Design review of a minibinder against 7,8-dihydroneopterin aldolase

The target was 7,8-dihydroneopterin aldolase from a Bacteroidales bacterium.

Target sequence: MKILQSCIQLNEMVFFAYHGVASQETKVGNLFTINLTIETALEPAAKSDLVKDTINYATLYQVIKKEMDIPSKLLENVCYRVAKRILKEFPQIERLTISLAKQNPPMGADILSAAVELIVSQ

Starting binder sequence: NPDYNLSPRAQRILRRAIRANGGSRRARAIVKAIQDDEALTEEFARLREEDPEAFERFNAAMVDAFRRD

Backbone model:
Amino acid sequence: MKILQSCIQLNEMVFFAYHGVASQETKVGNLFTINLTIETALEPAAKSDLVKDTINYATLYQVIKKEMDIPSKLLENVCYRVAKRILKEFPQIERLTISLAKQNPPMGADILSAAVELIVSQ
Amino acid sequence: NPDYNLSPRAQRILRRAIRANGGSRRARAIVKAIQDDEALTEEFARLREEDPEAFERFNAAMVDAFRRD
């Protein structure tokens, strides 16, 4: 058996945060969702069953939580900060996809959310 | 709601949003109602400054409600 591709996904992480430029957003905050996909070799961990041979999901979540606690004007900036920090901490990551969605964006449109997605590599 | 010491007007607006919505839509509706009303925005901004623990409980409740089906 040969593993052709492997990734780790953290799906539908929900945060209350203060990103944005409109005063009501920065004063009282909004709901956000994040989806993260990490493309990395997982065959060592799949064979060994050892936590040290994979990337810890809890560590990835804590990086995201920490960056979400720092307000930014732009969702692009938040995604960039998260991606940069994760890639620096885990050089074994081949590709990272992060999607950050703001619920009920204050833009006068009838939409559920607006999102920014970055796909990045080392 | 009972822990936030909200004005009667704020309570009426939030109760209407709660009654009209269920599940994950409720959290979106509550947050939208607060943001769409300038006086309600200011009341919650004051809550954030004067009672940050209550405000944090409100944030956690919105996250929890949003996750629920």

All structures and binding outcomes described here were computed, and none was measured.

The first trial made the mutation K32A in binder helix 2, where the lysine only grazed target N104. The modelled interface was essentially unchanged, and the starting sequence remained the working design. Alanine grazed the same residue, suggesting that the long side chain had contributed little.

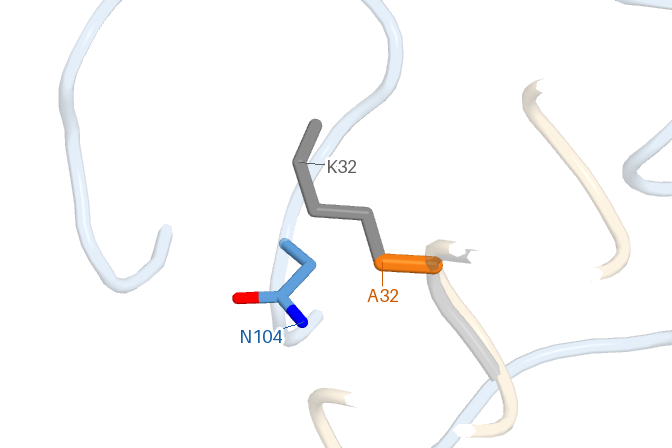
K32A beside target N104, with the old side chain in gray, the new in orange and the target in blue. In every panel, a dashed line is a polar contact in that particular model; the text counts only contacts that most of the models share.

Trial 2 combined N59L and F66M in helix 4. Binder N59 lay against target F16 and hydrogen-bonded to target Y18, while binder F66 covered target V14, L31, T33 and Q103. The modelled interface deteriorated. Leucine kept the F16 contact but could not form the hydrogen bond, and methionine missed T33. Either mutation could have been responsible.

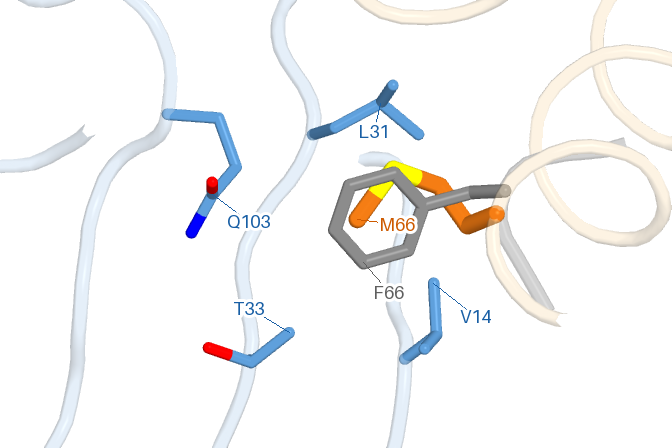
F66M with target V14, L31, T33 and Q103.

In trial 3, M62V replaced a helix 4 methionine that rested on target F16. This made no real difference to the modelled interface. Valine touched target F16 and L31, but binder V31 and V63 lost their hold on F16, so gains and losses may have cancelled.

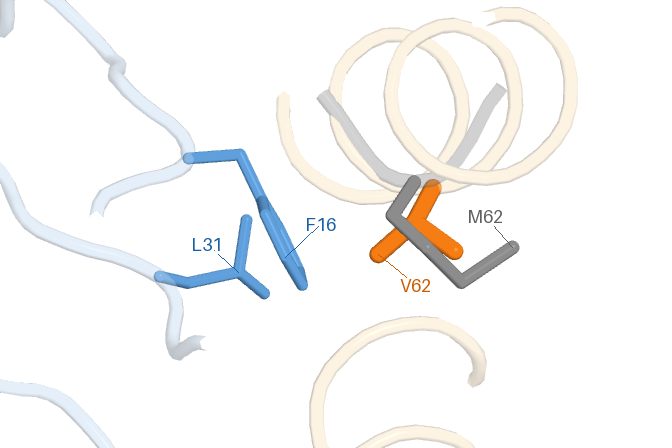
M62V with target F16 and L31.

Trial 4 paired V31W with F66I. Binder V31, in helix 2, sat against target F16, N30 and L31, next to the patch under binder F66. The modelled interface deteriorated sharply. Tryptophan added contacts with target V28 and G29 and a hydrogen bond to N30, but binder I34 and Q35 lost their respective links to V28 and G29. Isoleucine reached only target V14 and L31. Crowding by the tryptophan, removal of the phenyl ring or both could explain the result.

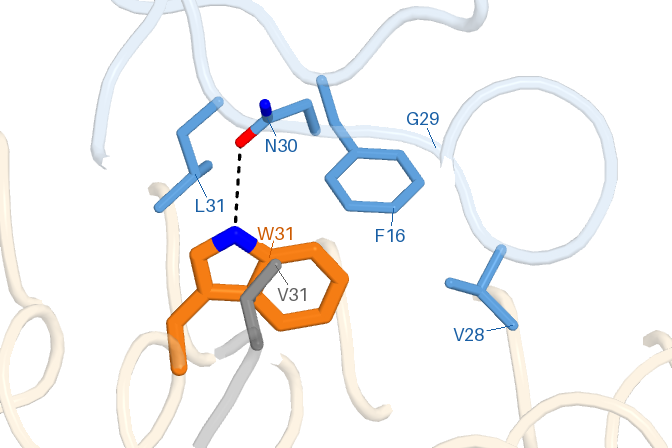
V31W with target F16, V28, G29, N30 and L31.

Next came T41I, at a helix 3 threonine touching target Q24 and K27. The modelled interface held level. Isoleucine met the same residues, and extra hydrophobic bulk apparently offered little beside these polar side chains.

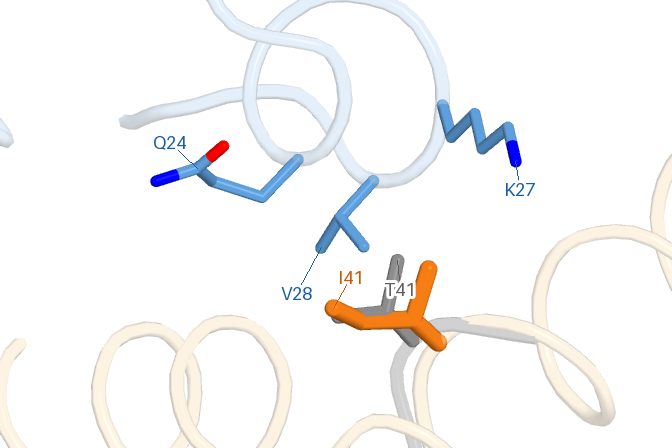
T41I with target Q24, K27 and V28.

Trial 6 joined Q35S to F66L. Binder Q35, in helix 2, touched target Q24 and hydrogen-bonded to the backbone of target G29, and binder F66 occupied its patch on the target's strands. A large deterioration of the modelled interface followed. The shorter serine lost the hydrogen bond and scarcely reached Q24, while leucine gave up target T33 and Q103. Reduced reach at either site could have mattered.

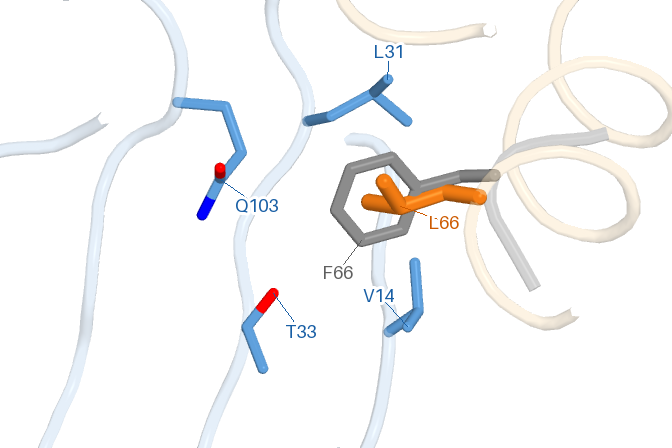
F66L with target V14, L31, T33 and Q103.

Trial 7 tested K32R, at the lysine grazing target N104, together with F66I, at the ring spanning target V14, L31, T33 and Q103. The modelled interface deteriorated greatly. Arginine stayed as peripheral as lysine, whereas isoleucine again missed T33 and Q103. The lost ring was the likelier cause, since a short, branched side chain cannot cover the same surface, although F66I was not tested alone.

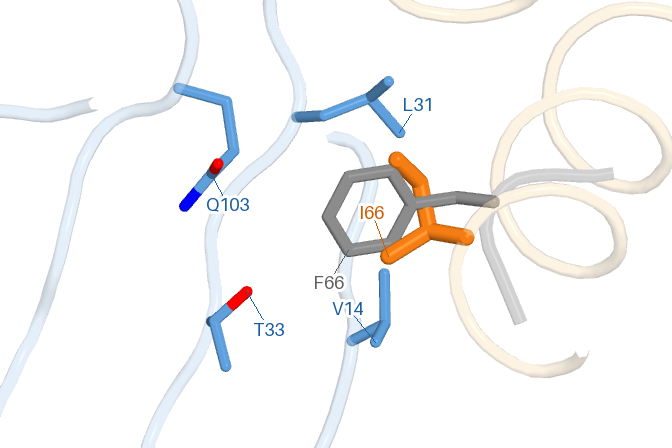
F66I with target V14, L31, T33 and Q103.

In trial 8, N59T replaced the asparagine that touched target F16 and hydrogen-bonded to target Y18. The modelled interface improved, and the mutation entered the working design. Threonine kept F16 without the hydrogen bond, while binder K32 settled against target N104 and binder T41 against target V28. A subtly better seating may have outweighed the loss of contact between binder V31 and target F16. The missing hydrogen bond now looked an unlikely explanation for trial 2.

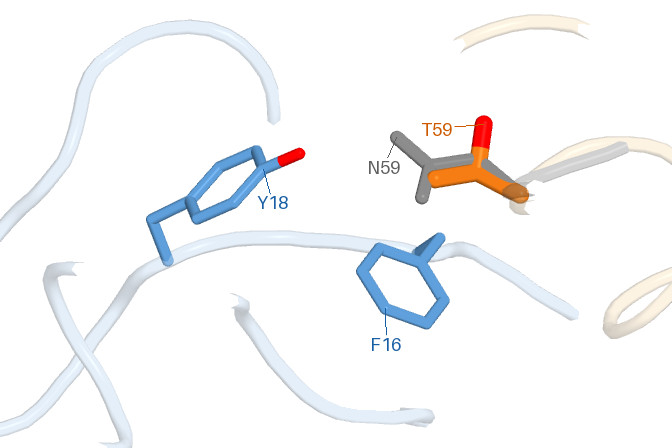
N59T with target F16 and Y18.

Trial 9 introduced E42K and F66W. Binder E42, in helix 3, formed a salt bridge with target K27, and binder F66 still covered its usual patch. The modelled interface deteriorated severely. The charge reversal removed the bridge, while tryptophan touched target V14, L31 and Q103 and hydrogen-bonded to T33. Charge repulsion and an oversized ring were both plausible causes.

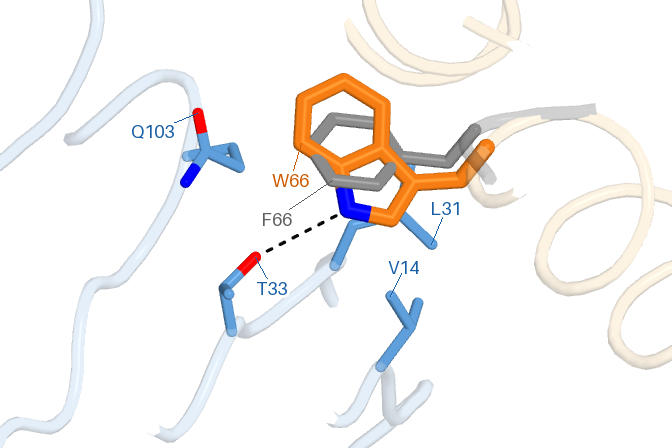
F66W with target V14, L31, T33 and Q103.

Trial 10 combined R46Q, at a helix 3 arginine with no stable target contact, and F55H, at a helix 4 ring lying against target Y18 and V28. The modelled interface improved, so both joined N59T in the working design. Glutamine also made no lasting contact, but histidine hydrogen-bonded to Y18. Binder V31 regained target F16, and binder Q35 reached target V28, though some other contacts lapsed. A polar partner for the tyrosine probably helped, but the mutations were never separated.

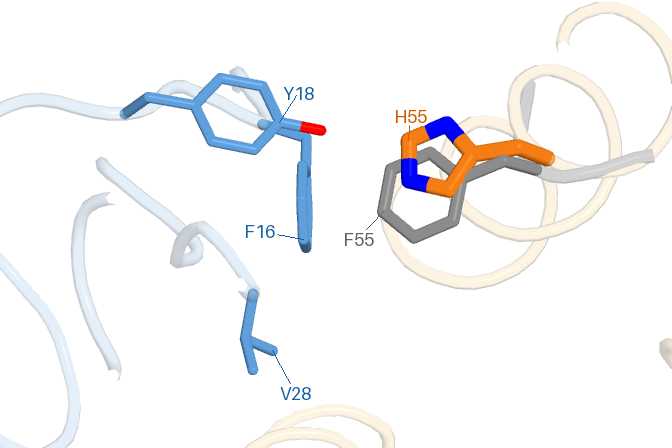
F55H with target F16, Y18 and V28.

In trial 11, E42S replaced the glutamate paired with target K27. The modelled interface stayed much the same, and the mutation was not kept. Serine had no consistent target contact, so the salt bridge appeared dispensable. Its loss alone probably did not account for trial 9.

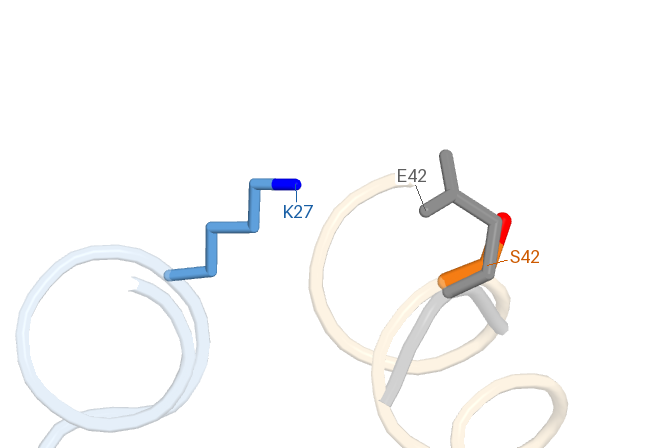
E42S with target K27.

Trial 12 made K32R alone, with the lysine now resting on target N104. The modelled interface neither improved nor deteriorated appreciably. Arginine hydrogen-bonded to target N104 and the backbone of target P105 and touched target P106. These additions brought no evident benefit, perhaps because ordering a flexible side chain has a cost.

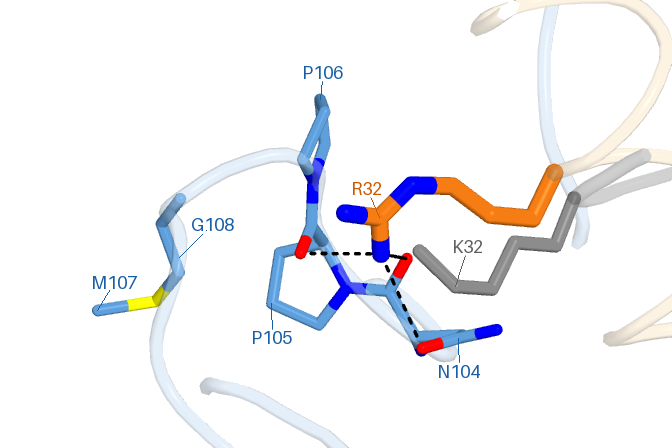
K32R with the target segment from N104 to G108.

Trial 13 brought together A27F and T41E. Binder A27, in helix 2, just brushed target L31, and binder T41 lay against target K27 and V28. The modelled interface deteriorated by a wide margin. Phenylalanine engaged target L31 and Q103, and glutamate added target Q24, but binder V31 lost target F16 and L31. The new ring may have displaced useful packing, or the charge may have been poorly suited to the vicinity of V28.

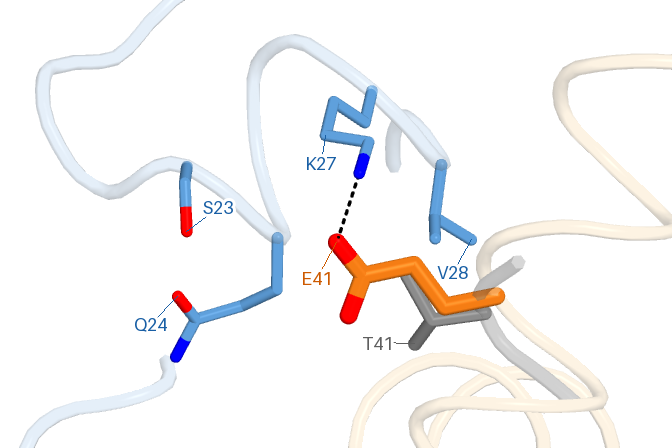
T41E with target S23, Q24, K27 and V28.

In trial 14, Q35R changed the glutamine that touched target Q24 and V28 and bonded to the backbone of target G29. No clear shift in the modelled interface resulted. Arginine preserved those contacts and added hydrogen bonds to target N30 and N104, which may merely have replaced bonds to water.

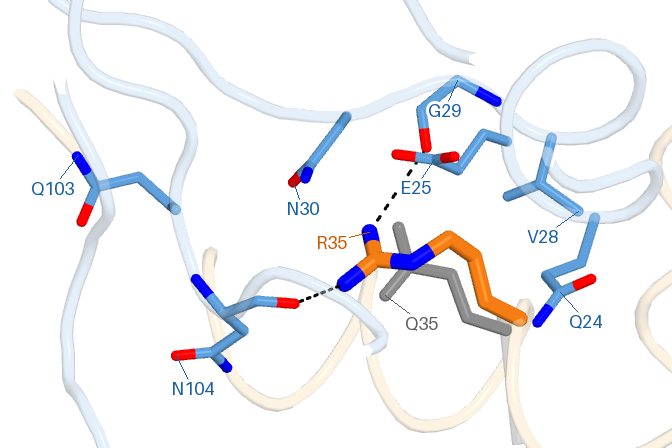
Q35R with target Q24, V28, G29, N30 and N104.

Trial 15 combined R28N and R48V. Binder R28, in helix 2, hydrogen-bonded to target Q103 and, through its own backbone, to target N104, and also touched target L112. Binder R48, in helix 3, leaned on target Y18. The modelled interface deteriorated. Asparagine kept the backbone bond but lost L112 and the bond to Q103, while valine only skimmed target Y18 and K27. Either shortening could have been costly.

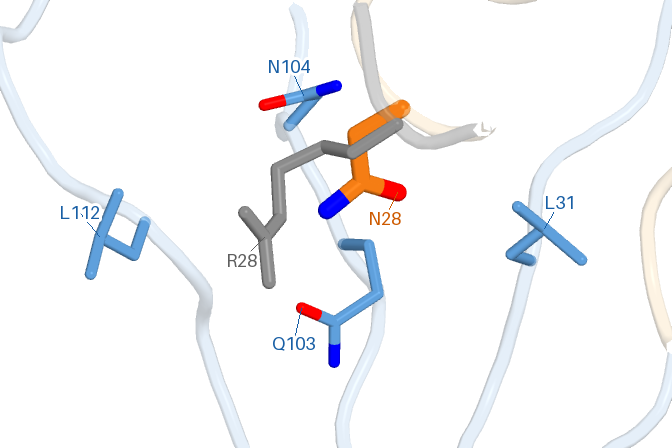
R28N with target L31, Q103, N104 and L112.

Trial 16 isolated R28N, at the arginine contacting target Q103, N104 and L112. The modelled interface was about level with that of the working design. Asparagine lost L112 but this time hydrogen-bonded to Q103 as well as N104. That pointed to R48V, alone or in combination, as the liability in trial 15, probably through lost packing on target Y18.

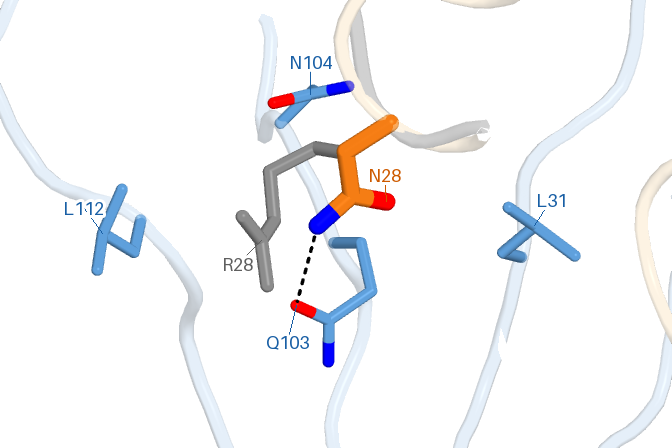
R28N alone, with target L31, Q103, N104 and L112.

In trial 17, M62W replaced a methionine that by now only brushed target L31. The mutation made the modelled interface deteriorate. Tryptophan reached target F16, but binder V31 lost target L31. Since valine had been tolerated here earlier, the bulky ring may have crowded its neighbours.

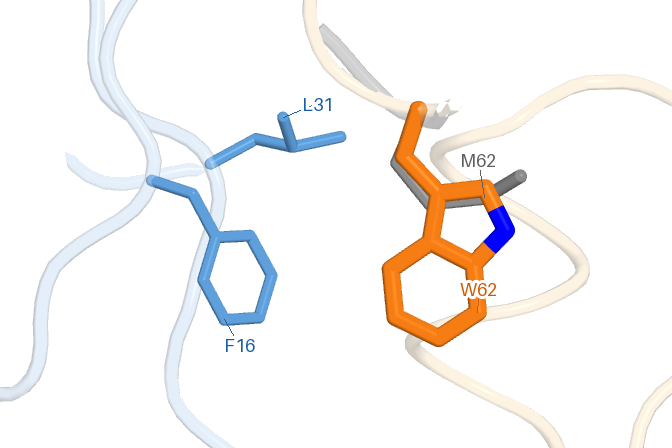
M62W with target F16 and L31.

Trial 18 tried R28L at the arginine touching target Q103, N104 and L112. There was little change in the modelled interface. Leucine lay against target L31 and Q103 without the former hydrogen bonds, suggesting that nonpolar contact could stand in for them.

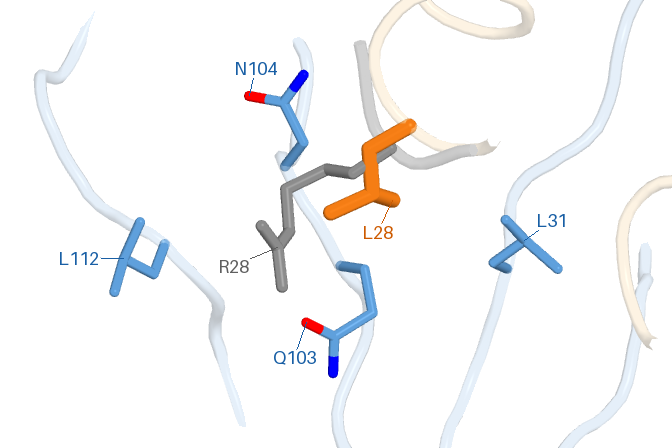
R28L with target L31, Q103, N104 and L112.

In trial 19, F44S replaced a helix 3 phenylalanine resting on target V28. The modelled interface deteriorated. Serine hardly reached the valine, and new contacts elsewhere apparently could not make up for the lost hydrophobic cover.

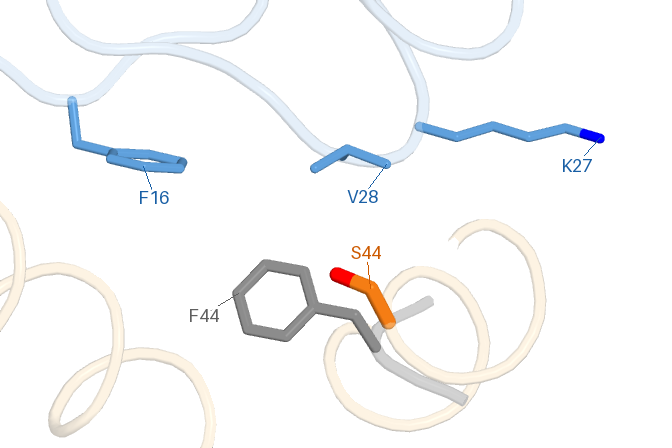
F44S with target F16, K27 and V28.

The best design overall was the working design from trial 10, carrying R46Q, F55H and N59T. Its modelled interface was greatly improved over the start and was predicted with confidence.

Final binder sequence: NPDYNLSPRAQRILRRAIRANGGSRRARAIVKAIQDDEALTEEFAQLREEDPEAHERFTAAMVDAFRRD

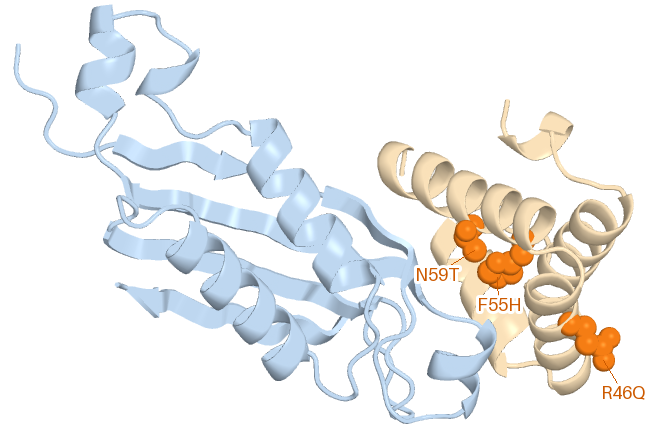
The final complex, with the target in pale blue, the binder in pale orange and the R46Q, F55H and N59T side chains as orange spheres.

The predictions favored a binder that covered the target's hydrophobic V14, F16, V28 and L31 without crowding. Binder V31, I34, F44, V63 and F66 supplied that cover. Phenylalanine looked preferable at binder position 66, as every trial replacing it fared worse, though each included another mutation. Near target F16 and Y18, the predictions favored a compact threonine at binder position 59, a hydrogen-bonding histidine at 55 (tested only with R46Q) and probably a long side chain at 48.

Binder positions 28, 32, 35, 41 and 42 each tolerated at least one substitution, but extra hydrogen bonds from arginine at 32 or 35 earned no predicted gain. The changes to avoid were a small polar residue at 44 and tryptophan at 62. Large rings at 27 or 31 were also suspect, on the weaker evidence of paired mutations.